Target, a protein adenylyltransferase from Eubacteriales (possibly a single domain of it): MFSKYDVYTTVQSMYCYPDTDVLINKLDIRDKAELKQAEEEFTAVKQMALLQEPIKGRFTKTHLFRIHRFLFEDVYPFAGHIRKEQISKGDTMFYPPDLIDRELERVFKTIHSKKLLAEQDEEKRIQNLSQTMAELNIIHPFREGNGRSTRELIRCMALEYGLHINWGNTDRETLINAAIAAVDDDMAFCDVLRQCIEKKDT

Starting binder, a nanobody (VHH) of 116 residues: QVQLVESGGGLVRTGGSLRLSCAASGSNTDILMTKWYRQAPGLQREWIATILPTGFKHYASSVEGRFTGSRENEETVYLYLNNLEPEDTAVYYCEVFILSTARYYWGQGTQVTVSS

Modelled complex:
């Protein structure tokens, strides 16, 4: 199932083909499992390129939008654009579309106004990464691809600390459980981050 | 600098075949993703195929079963056009994503004309 979000049980999503839960896409794929496979293949190619050359930016909402666009522009017409419909997952209701832009501005402004990137203490660095990751998770600014785009932004932040994250060191279930816990505890990603930090620059 | 050249177009009768090639030149020209498009006179450019280095291939329904893409190496990709019909007449373009530059490049296009 590629769309993981509840929109409404009786309302057709504006992002899906009529009478389906298959996301409208640039590949003209109408089967949910085929779309999932194709998206994974396309994003893997793009992630390989980002490992070689990360998208440079100033840790702003635009930086996040550029990451999402790069990862998904070959698959989805909504790549790099804030969603226009309410979504939820399980018991988590994500931010209303009308509030996403303002809340993203707040999150990224905090990175700069509190000088999070200047932090020298490793534990506080991990806490800063977890806090930012948790904030972006609850906002959930895109119709799909929030996990991968958020993780890439966090990987870029970690690089500013000289910390090299390999997200392959964790699994989907662990990430989902941390994201659920992160709704009430913005330190919930710290253990996942420790597991995924492989290499440290001196 | 990366230069991208399509070739292999031409005039062919209905039912015929052609092989289009898309070749990158320059230093460090690893093609990671190739998309093929075509543009018939008076129409919008239409996506027709995508080829990834993992072996994943995806085709538009209008050409599926007749067209086959293949990656020859890091610098060259082919599109085999089989059982051609007059409706396949178009300029064919490749768009490639090059690893070393992390950028998309377009070729100039190659004309395919299918006569009845």
């Amino acid at each position: 199932m590629f769309s993981k979000y509840d929109v409404y049980t009786t309302v057709q999503s504006m992002y899906c083909y009529p009478d389906t839960d298959v996301l409208i896409n640039k590949l003209d794929i109408r089967d949910k499992a085929e779309l999932k496979q194709a998206e994974e293949e396309f994003t893997a190619v793009k992630q390989m390129a980002l490992l070689q050359e990360p998208i440079k930016g100033r840790f702003t909402k635009t930086h996040l939008f550029r990451i999402h666009r790069f990862l998904f522009e070959d698959v989805y017409p909504f790549a790099g654009h804030i969603r226009k419909e309410q979504i939820s997952k399980g018991d988590t209701m994500f931010y209303p579309p009308d509030l996403i832009d303002r809340e993203l501005e707040r999150v990224f402004k905090t990175i700069h106004s509190k000088k999070l990137l200047a932090e020298q203490d490793e534990e506080k660095r991990i806490q800063n990464l977890s806090q930012t990751m948790a904030e972006l998770n609850i906002i959930h600014p895109f119709r799909e691809g929030n996990g991968r785009s958020t993780r890439e932004l966090i990987r870029c932040m970690a690089l500013e600390y000289g910390l090299h994250i390999n997200w392959g060191n964790t699994d989907r279930e662990t990430l989902i459980n941390a994201a659920i816990a992160a709704v009430d505890d913005d330190m919930a990603f710290c253990d996942v981050l420790r597991q995924c930090i492989e290499k440290k620059d001196t | 600098q990366v230069q991208l050249v399509e070739s292999g177009g031409g005039l062919v009768r209905t039912g015929g075949s052609l092989r289009l090639s898309c070749a990158a030149s320059g230093s460090n020209t690893d093609i990671l993703m190739t998309k093929w498009y075509r543009q018939a006179p008076g129409l919008q450019r239409e996506w027709i195929a995508t080829i990834l280095p993992t072996g994943f291939k995806h085709y538009a329904s209008s050409v599926e079963g007749r067209f086959t893409g293949s990656r020859e190496n890091e610098e060259t990709v082919y599109l085999y056009l089989n059982n051609l019909e007059p409706e396949d007449t178009a300029v064919y373009y490749c768009e490639v994503f090059i690893l070393s530059t992390a950028r998309y490049y377009w070729g100039q296009g190659t004309q395919v004309t299918v006569s009845s």

The site was largely helical. Target residues E34, Q37, A38, E41, F42, V45, K46, M48, A49, Q52 and F70 lay in helices, while L27, I29, E53, E73 and D74 lay in loops. It was a mixed surface, with a hydrophobic stretch running from F42 to A49 and charged side chains along and around it. Residues are numbered sequentially along each chain, not by an antibody scheme. All structures and effects on binding described here were computed, and none was measured.

The starting nanobody used all three CDRs. In CDR1, L32 lay against target V45 and M48, M33 against target F42 and D74, and K35 formed a salt bridge with that same aspartate. In CDR2, T50, L52, P53 and F56 together covered target A38, E41, F42 and V45, and T54 hydrogen-bonded to target E41. Binder H58 and framework W47 met the target's L27 loop. In CDR3, F97 and L99 spanned target K46, A49, Q52 and F70, while Y104 hydrogen-bonded to target K46 and D74. This sequence was the first baseline, and each design was built on and compared with the baseline of the time.

The first design, L99->E in CDR3, was expected to reduce affinity sharply. Binder L99 had rested against target A49 and Q52, and with glutamate there the complex could not be modelled reliably. A plausible reading is that a carboxylate, which is costly to remove from water, suited the methyl group of A49 poorly. The replacement was dropped.

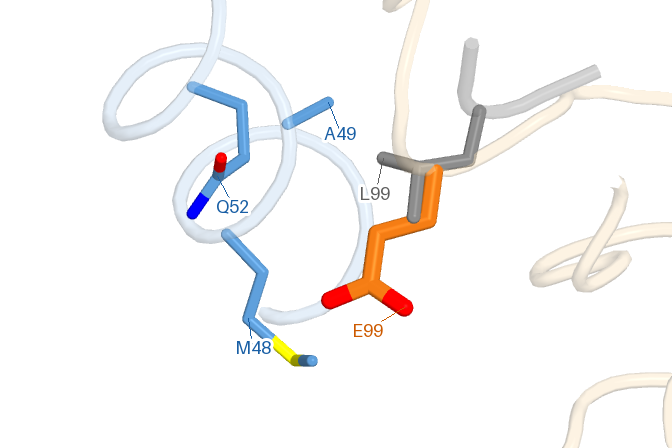
Binder L99->E beside target M48, A49 and Q52, with the old side chain in gray, the new one in orange and the target's residues in blue. In every panel, a dashed line is a polar contact in that particular model; only those that persist from model to model count as bonds in the text.

L99->I also brought a large expected reduction in affinity. Again no dependable binding geometry emerged to succeed the leucine's contacts with target A49 and Q52. Isoleucine matches leucine in size and hydrophobicity, so charge could not be the whole story at this position. Its branch at the beta carbon may have altered the loop's conformation or the side chain's fit. Leucine stayed.

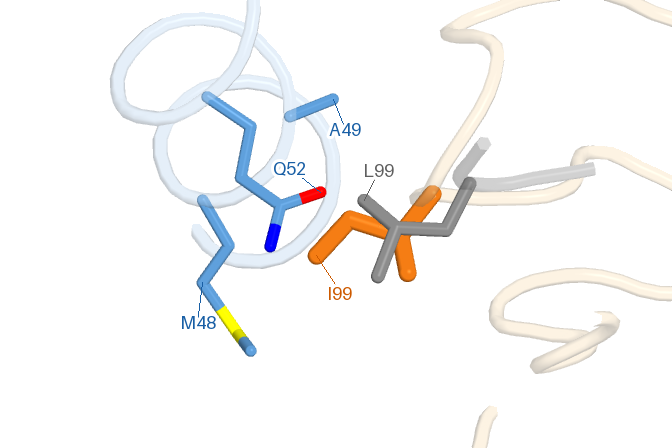
Binder L99->I with target M48, A49 and Q52.

The next design combined F56->I in CDR2 with F97->N in CDR3 and was expected to reduce affinity. Binder F56 had covered target A38, E41 and F42, and binder F97 had lain against target K46, A49 and F70. The variant's placement on the target was uncertain. Removing an aromatic ring from each of two loops probably cost nonpolar contact, but the effect could not be assigned to either replacement alone. Neither was kept.

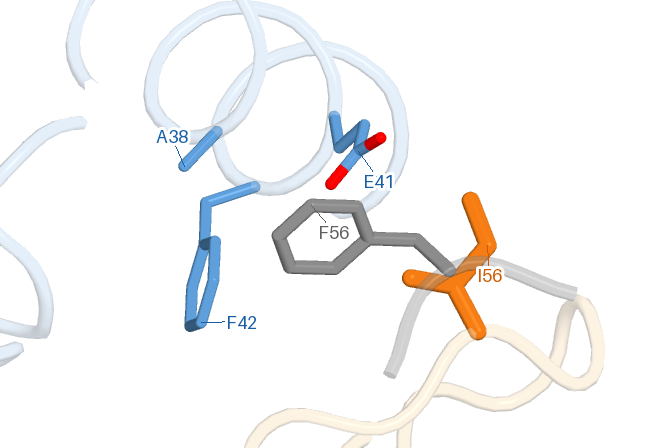
Binder F56->I with target A38, E41 and F42.

With L99->Y, affinity was expected to fall. The tyrosine kept the leucine's contacts with target A49 and Q52 and extended to target M48, so the contacts alone did not explain the decline. It was a smaller loss than with glutamate or isoleucine, and the three results together suggested that leucine's particular shape mattered in this loop. The starting sequence remained the baseline.

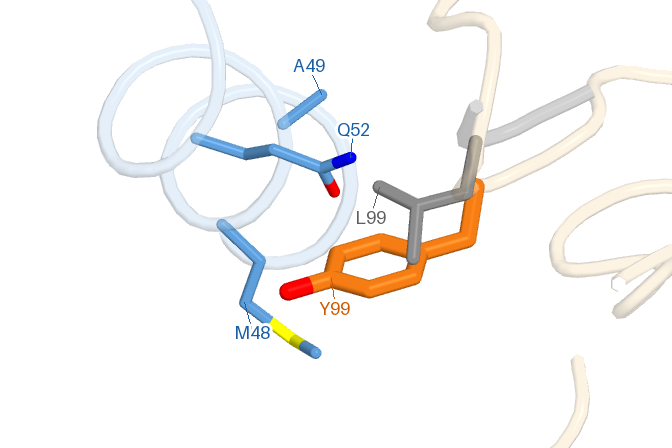
Binder L99->Y with target M48, A49 and Q52.

Pairing K35->P in CDR1 with H58->F in CDR2 was expected to reduce affinity greatly. Binder K35 had supplied the salt bridge to target D74, while binder H58 had hydrogen-bonded to the backbone of target L27 and touched the L27 and I29 side chains. No trustworthy model of the new complex was obtained. Neither new side chain could make those polar interactions, and proline may also have disturbed the nanobody's backbone. The design did not separate these possibilities, and both replacements were discarded.

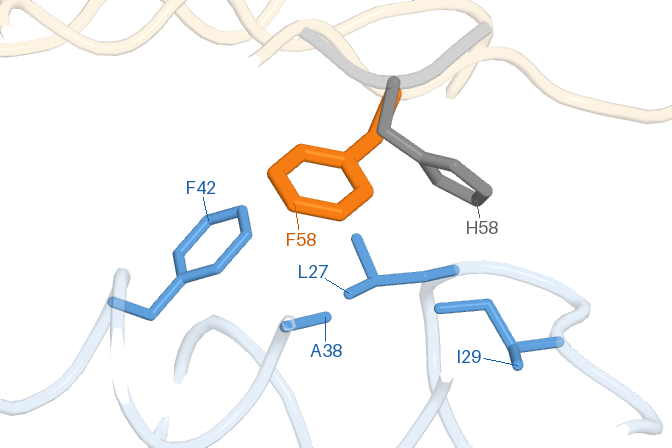
Binder H58->F with target L27, I29, A38 and F42.

F56->Y was expected to enhance affinity. The phenylalanine had contacted target A38, E41 and F42, whereas the tyrosine contacted target Q37, A38 and E41. Tyrosine keeps a flat ring to lay against the helix and adds a polar tip, which may have suited a spot bordered by glutamine and glutamate. No new hydrogen bond was seen, so that explanation remained tentative. The design with Y56 became the baseline.

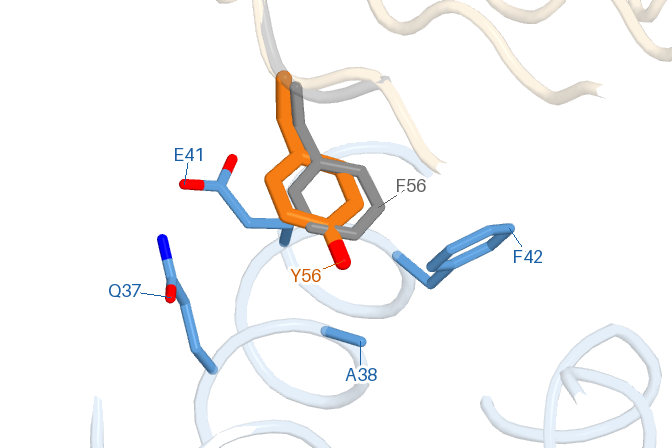
Binder F56->Y with target Q37, A38, E41 and F42.

L99->Y, now made on the Y56 baseline, was once more expected to reduce affinity. As before, the ring added target M48 to the contacts that leucine had made with target A49 and Q52. Seeing this on two backgrounds reinforced the point that touching more of the target need not mean a better fit. Binder L99 was retained.

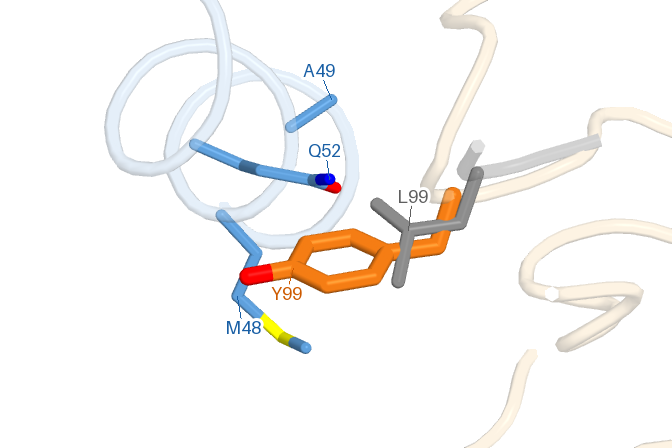
Binder L99->Y on the Y56 baseline, with target M48, A49 and Q52.

A steep reduction in affinity was expected from Y56->D. The tyrosine had lain across target Q37, A38 and E41, and the aspartate variant had no well-defined bound position. Aspartate removed the ring and would have brought a negative charge close to target E41, either of which could have been unfavorable. With phenylalanine and tyrosine both accommodated, the position appeared to prefer an aromatic side chain. The baseline kept Y56.

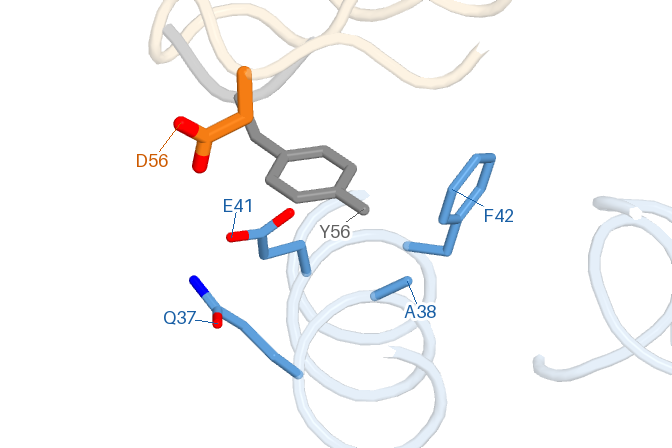
Binder Y56->D with target Q37, A38, E41 and F42.

L32->I in CDR1 was expected to leave affinity essentially unchanged. Isoleucine met target V45 and M48 just as leucine had. This hydrophobic patch apparently accepted either branching pattern, in contrast to the same exchange at binder position 99. As it offered no advantage, the replacement was not carried forward.

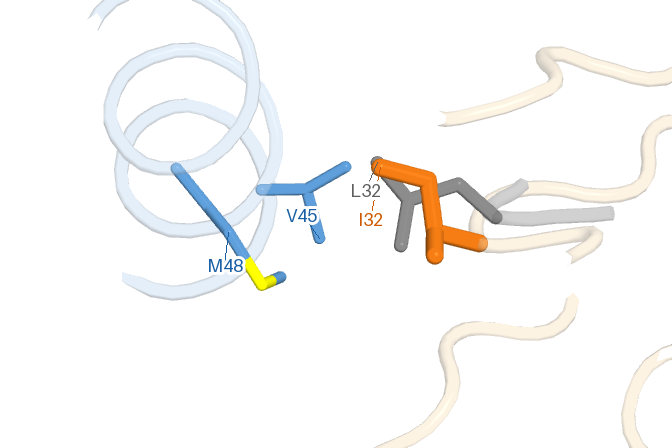
Binder L32->I with target V45 and M48.

For L52->K in CDR2, the expectation was a major reduction in affinity. Binder L52 had sat against target E41, F42 and V45, and the lysine variant could not be placed with confidence. Although lysine can pair with a glutamate such as E41, the leucine's other partners were nonpolar. The likely cost was burying a charge against them while losing a compact hydrophobic side chain. The baseline stood.

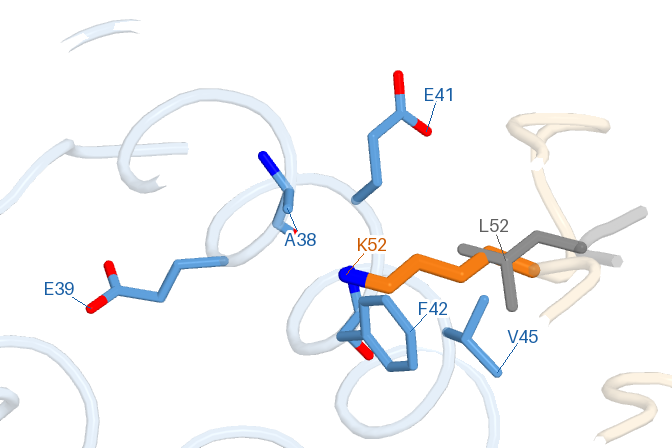
Binder L52->K, laid onto the earlier design's pose, with target A38, E39, E41, F42 and V45.

H58->F, this time on its own, was expected to reduce affinity. The histidine's hydrogen bond to the backbone of target L27 disappeared, as did its contacts with target L27 and I29, and the phenylalanine lay against target A38 and F42 instead. Binder W47 picked up a contact with target L27, but binder L52 lost target V45 and binder Y56 lost target A38. The histidine's polar ring thus seemed to tie CDR2 to the target loop in a way that a purely hydrophobic ring could not. H58 stayed.

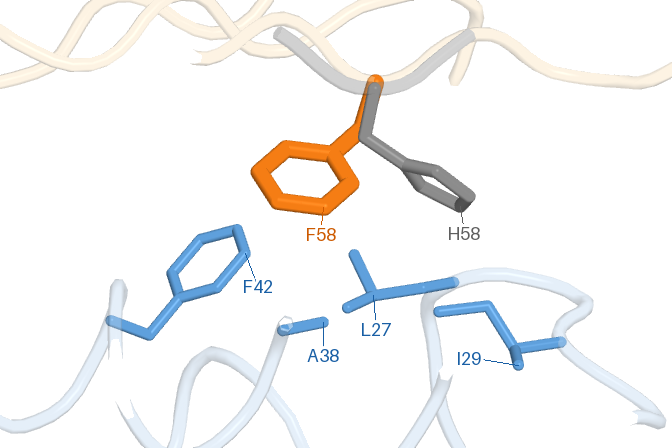
Binder H58->F with target L27, I29, A38 and F42.

M33->R in CDR1 was expected to reduce affinity by a wide margin. In the baseline, the methionine reached target F42, V45 and D74, while the arginine variant yielded no reliable complex. Target D74 might have offered arginine a partner, but it was already paired with binder K35, and target K46 was nearby. A bulky cation probably fitted poorly where a flexible, uncharged side chain had covered hydrophobic surface. Methionine was kept.

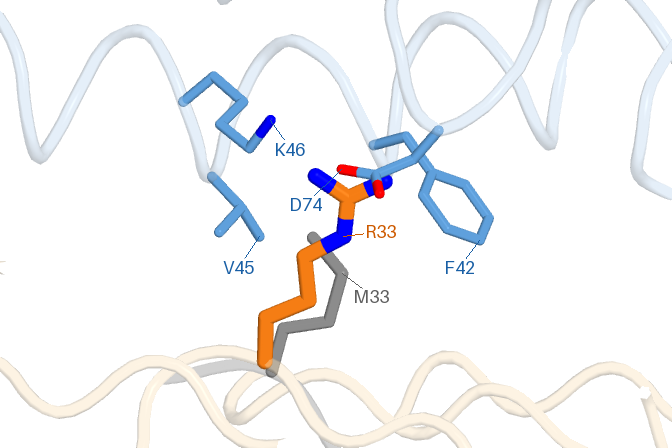
Binder M33->R, laid onto the earlier design's pose, with target F42, V45, K46 and D74.

Two CDR3 replacements made together, F97->L and R103->K, were expected to enhance affinity substantially. Binder L97 kept the phenylalanine's contacts with target K46 and F70 but gave up target A49. That alanine was now met by binder L32 and A102, and the latter also reached target E53. Binder position 103 had no persistent contact with the target as either arginine or lysine. The smaller leucine may have let neighboring residues settle closer to the helix, but an indirect effect of K103 could not be excluded, so the gain belonged to the pair. Both joined Y56 in the new baseline.

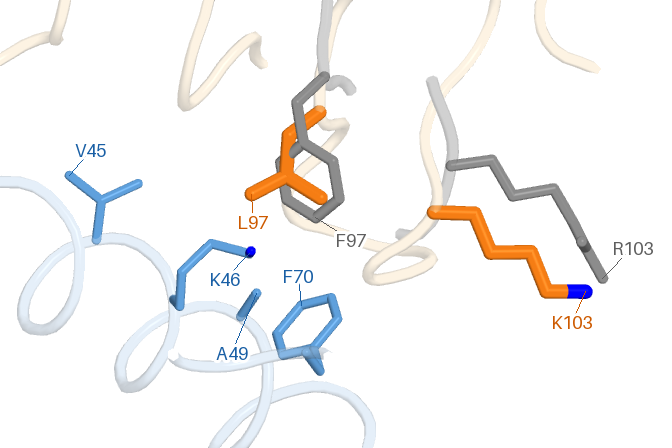
The binder replacements F97->L and R103->K, with target V45, K46, A49 and F70.

P53->V in CDR2 was expected to enhance affinity. The proline had touched target V45, whereas the valine touched target M48, one helical turn along. Valine kept the position small and nonpolar while lifting proline's restraint on the backbone, which may have allowed a better fit against the methionine. V53 was added to the baseline.

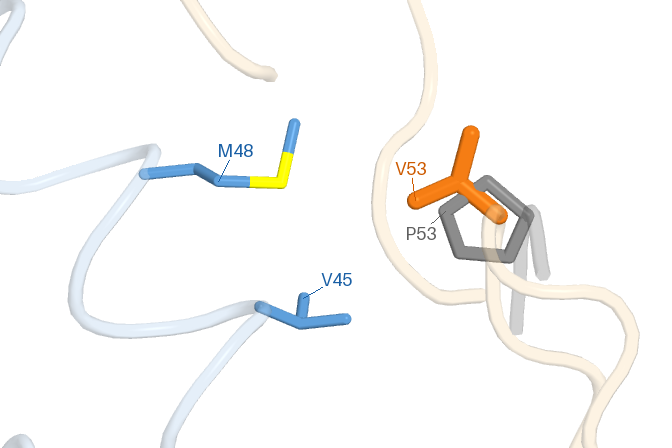
Binder P53->V with target V45 and M48.

A102->I in CDR3 was expected to reduce affinity. Isoleucine retained the alanine's contacts with target A49 and E53 and added target F70, and binder K35 gained packing against target D74. Elsewhere, however, binder L32 lost target M48, M33 lost target V45, and Y104 no longer packed against target K46. The extra bulk appeared to have shifted the nanobody, trading away contacts along the main helix. Alanine was retained.

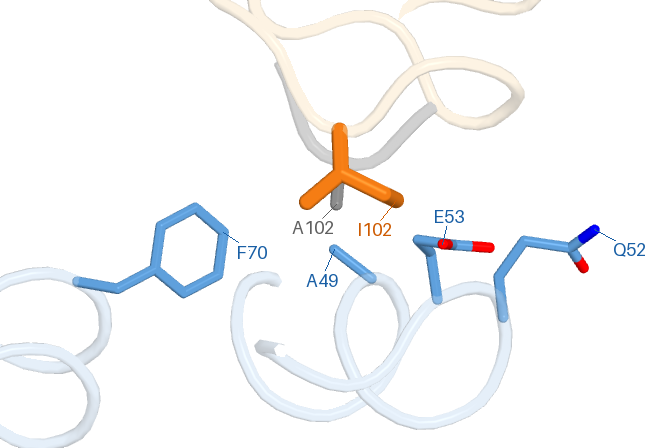
Binder A102->I with target A49, Q52, E53 and F70.

The best design overall carried P53->V, F56->Y, F97->L and R103->K. Its interface was modelled with confidence, and it was expected to enhance affinity greatly relative to the start. Its sequence was: QVQLVESGGGLVRTGGSLRLSCAASGSNTDILMTKWYRQAPGLQREWIATILVTGYKHYASSVEGRFTGSRENEETVYLYLNNLEPEDTAVYYCEVLILSTAKYYWGQGTQVTVSS

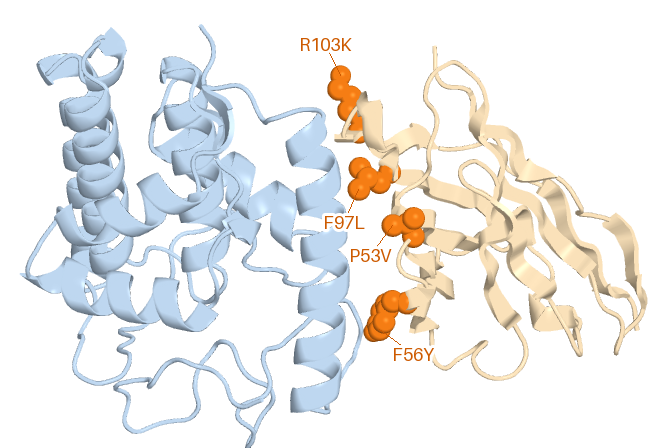
The whole final complex, with the target in pale blue, the binder in pale orange and the side chains that differ from the start as orange spheres.

The predictions favored a binder that covered target F42, V45, M48 and A49 with uncharged, hydrophobic side chains: leucine or isoleucine at binder position 32, methionine at 33, leucine at 52 and valine at 53. Tyrosine was preferred at 56, where in the best design it lay against target A38, E41 and F42. In CDR3, they favored L97 against target K46 and F70, tested only together with K103, and the small A102 facing target A49 and E53. Leucine was the best residue tried at 99, although it had no steady target contact in the best design.

Around this core, the favored designs preserved polar links from binder K35 to target D74, T54 to target E41, H58 to the target L27 backbone, and Y104 to target K46 and D74. Of these binder residues, only H58 was replaced on its own. The predictions argued against charged replacements at binder positions 33, 52, 56 and 99, even where an opposite charge lay nearby, against giving up the hydrogen bond at 58, and against added bulk at 99 or 102.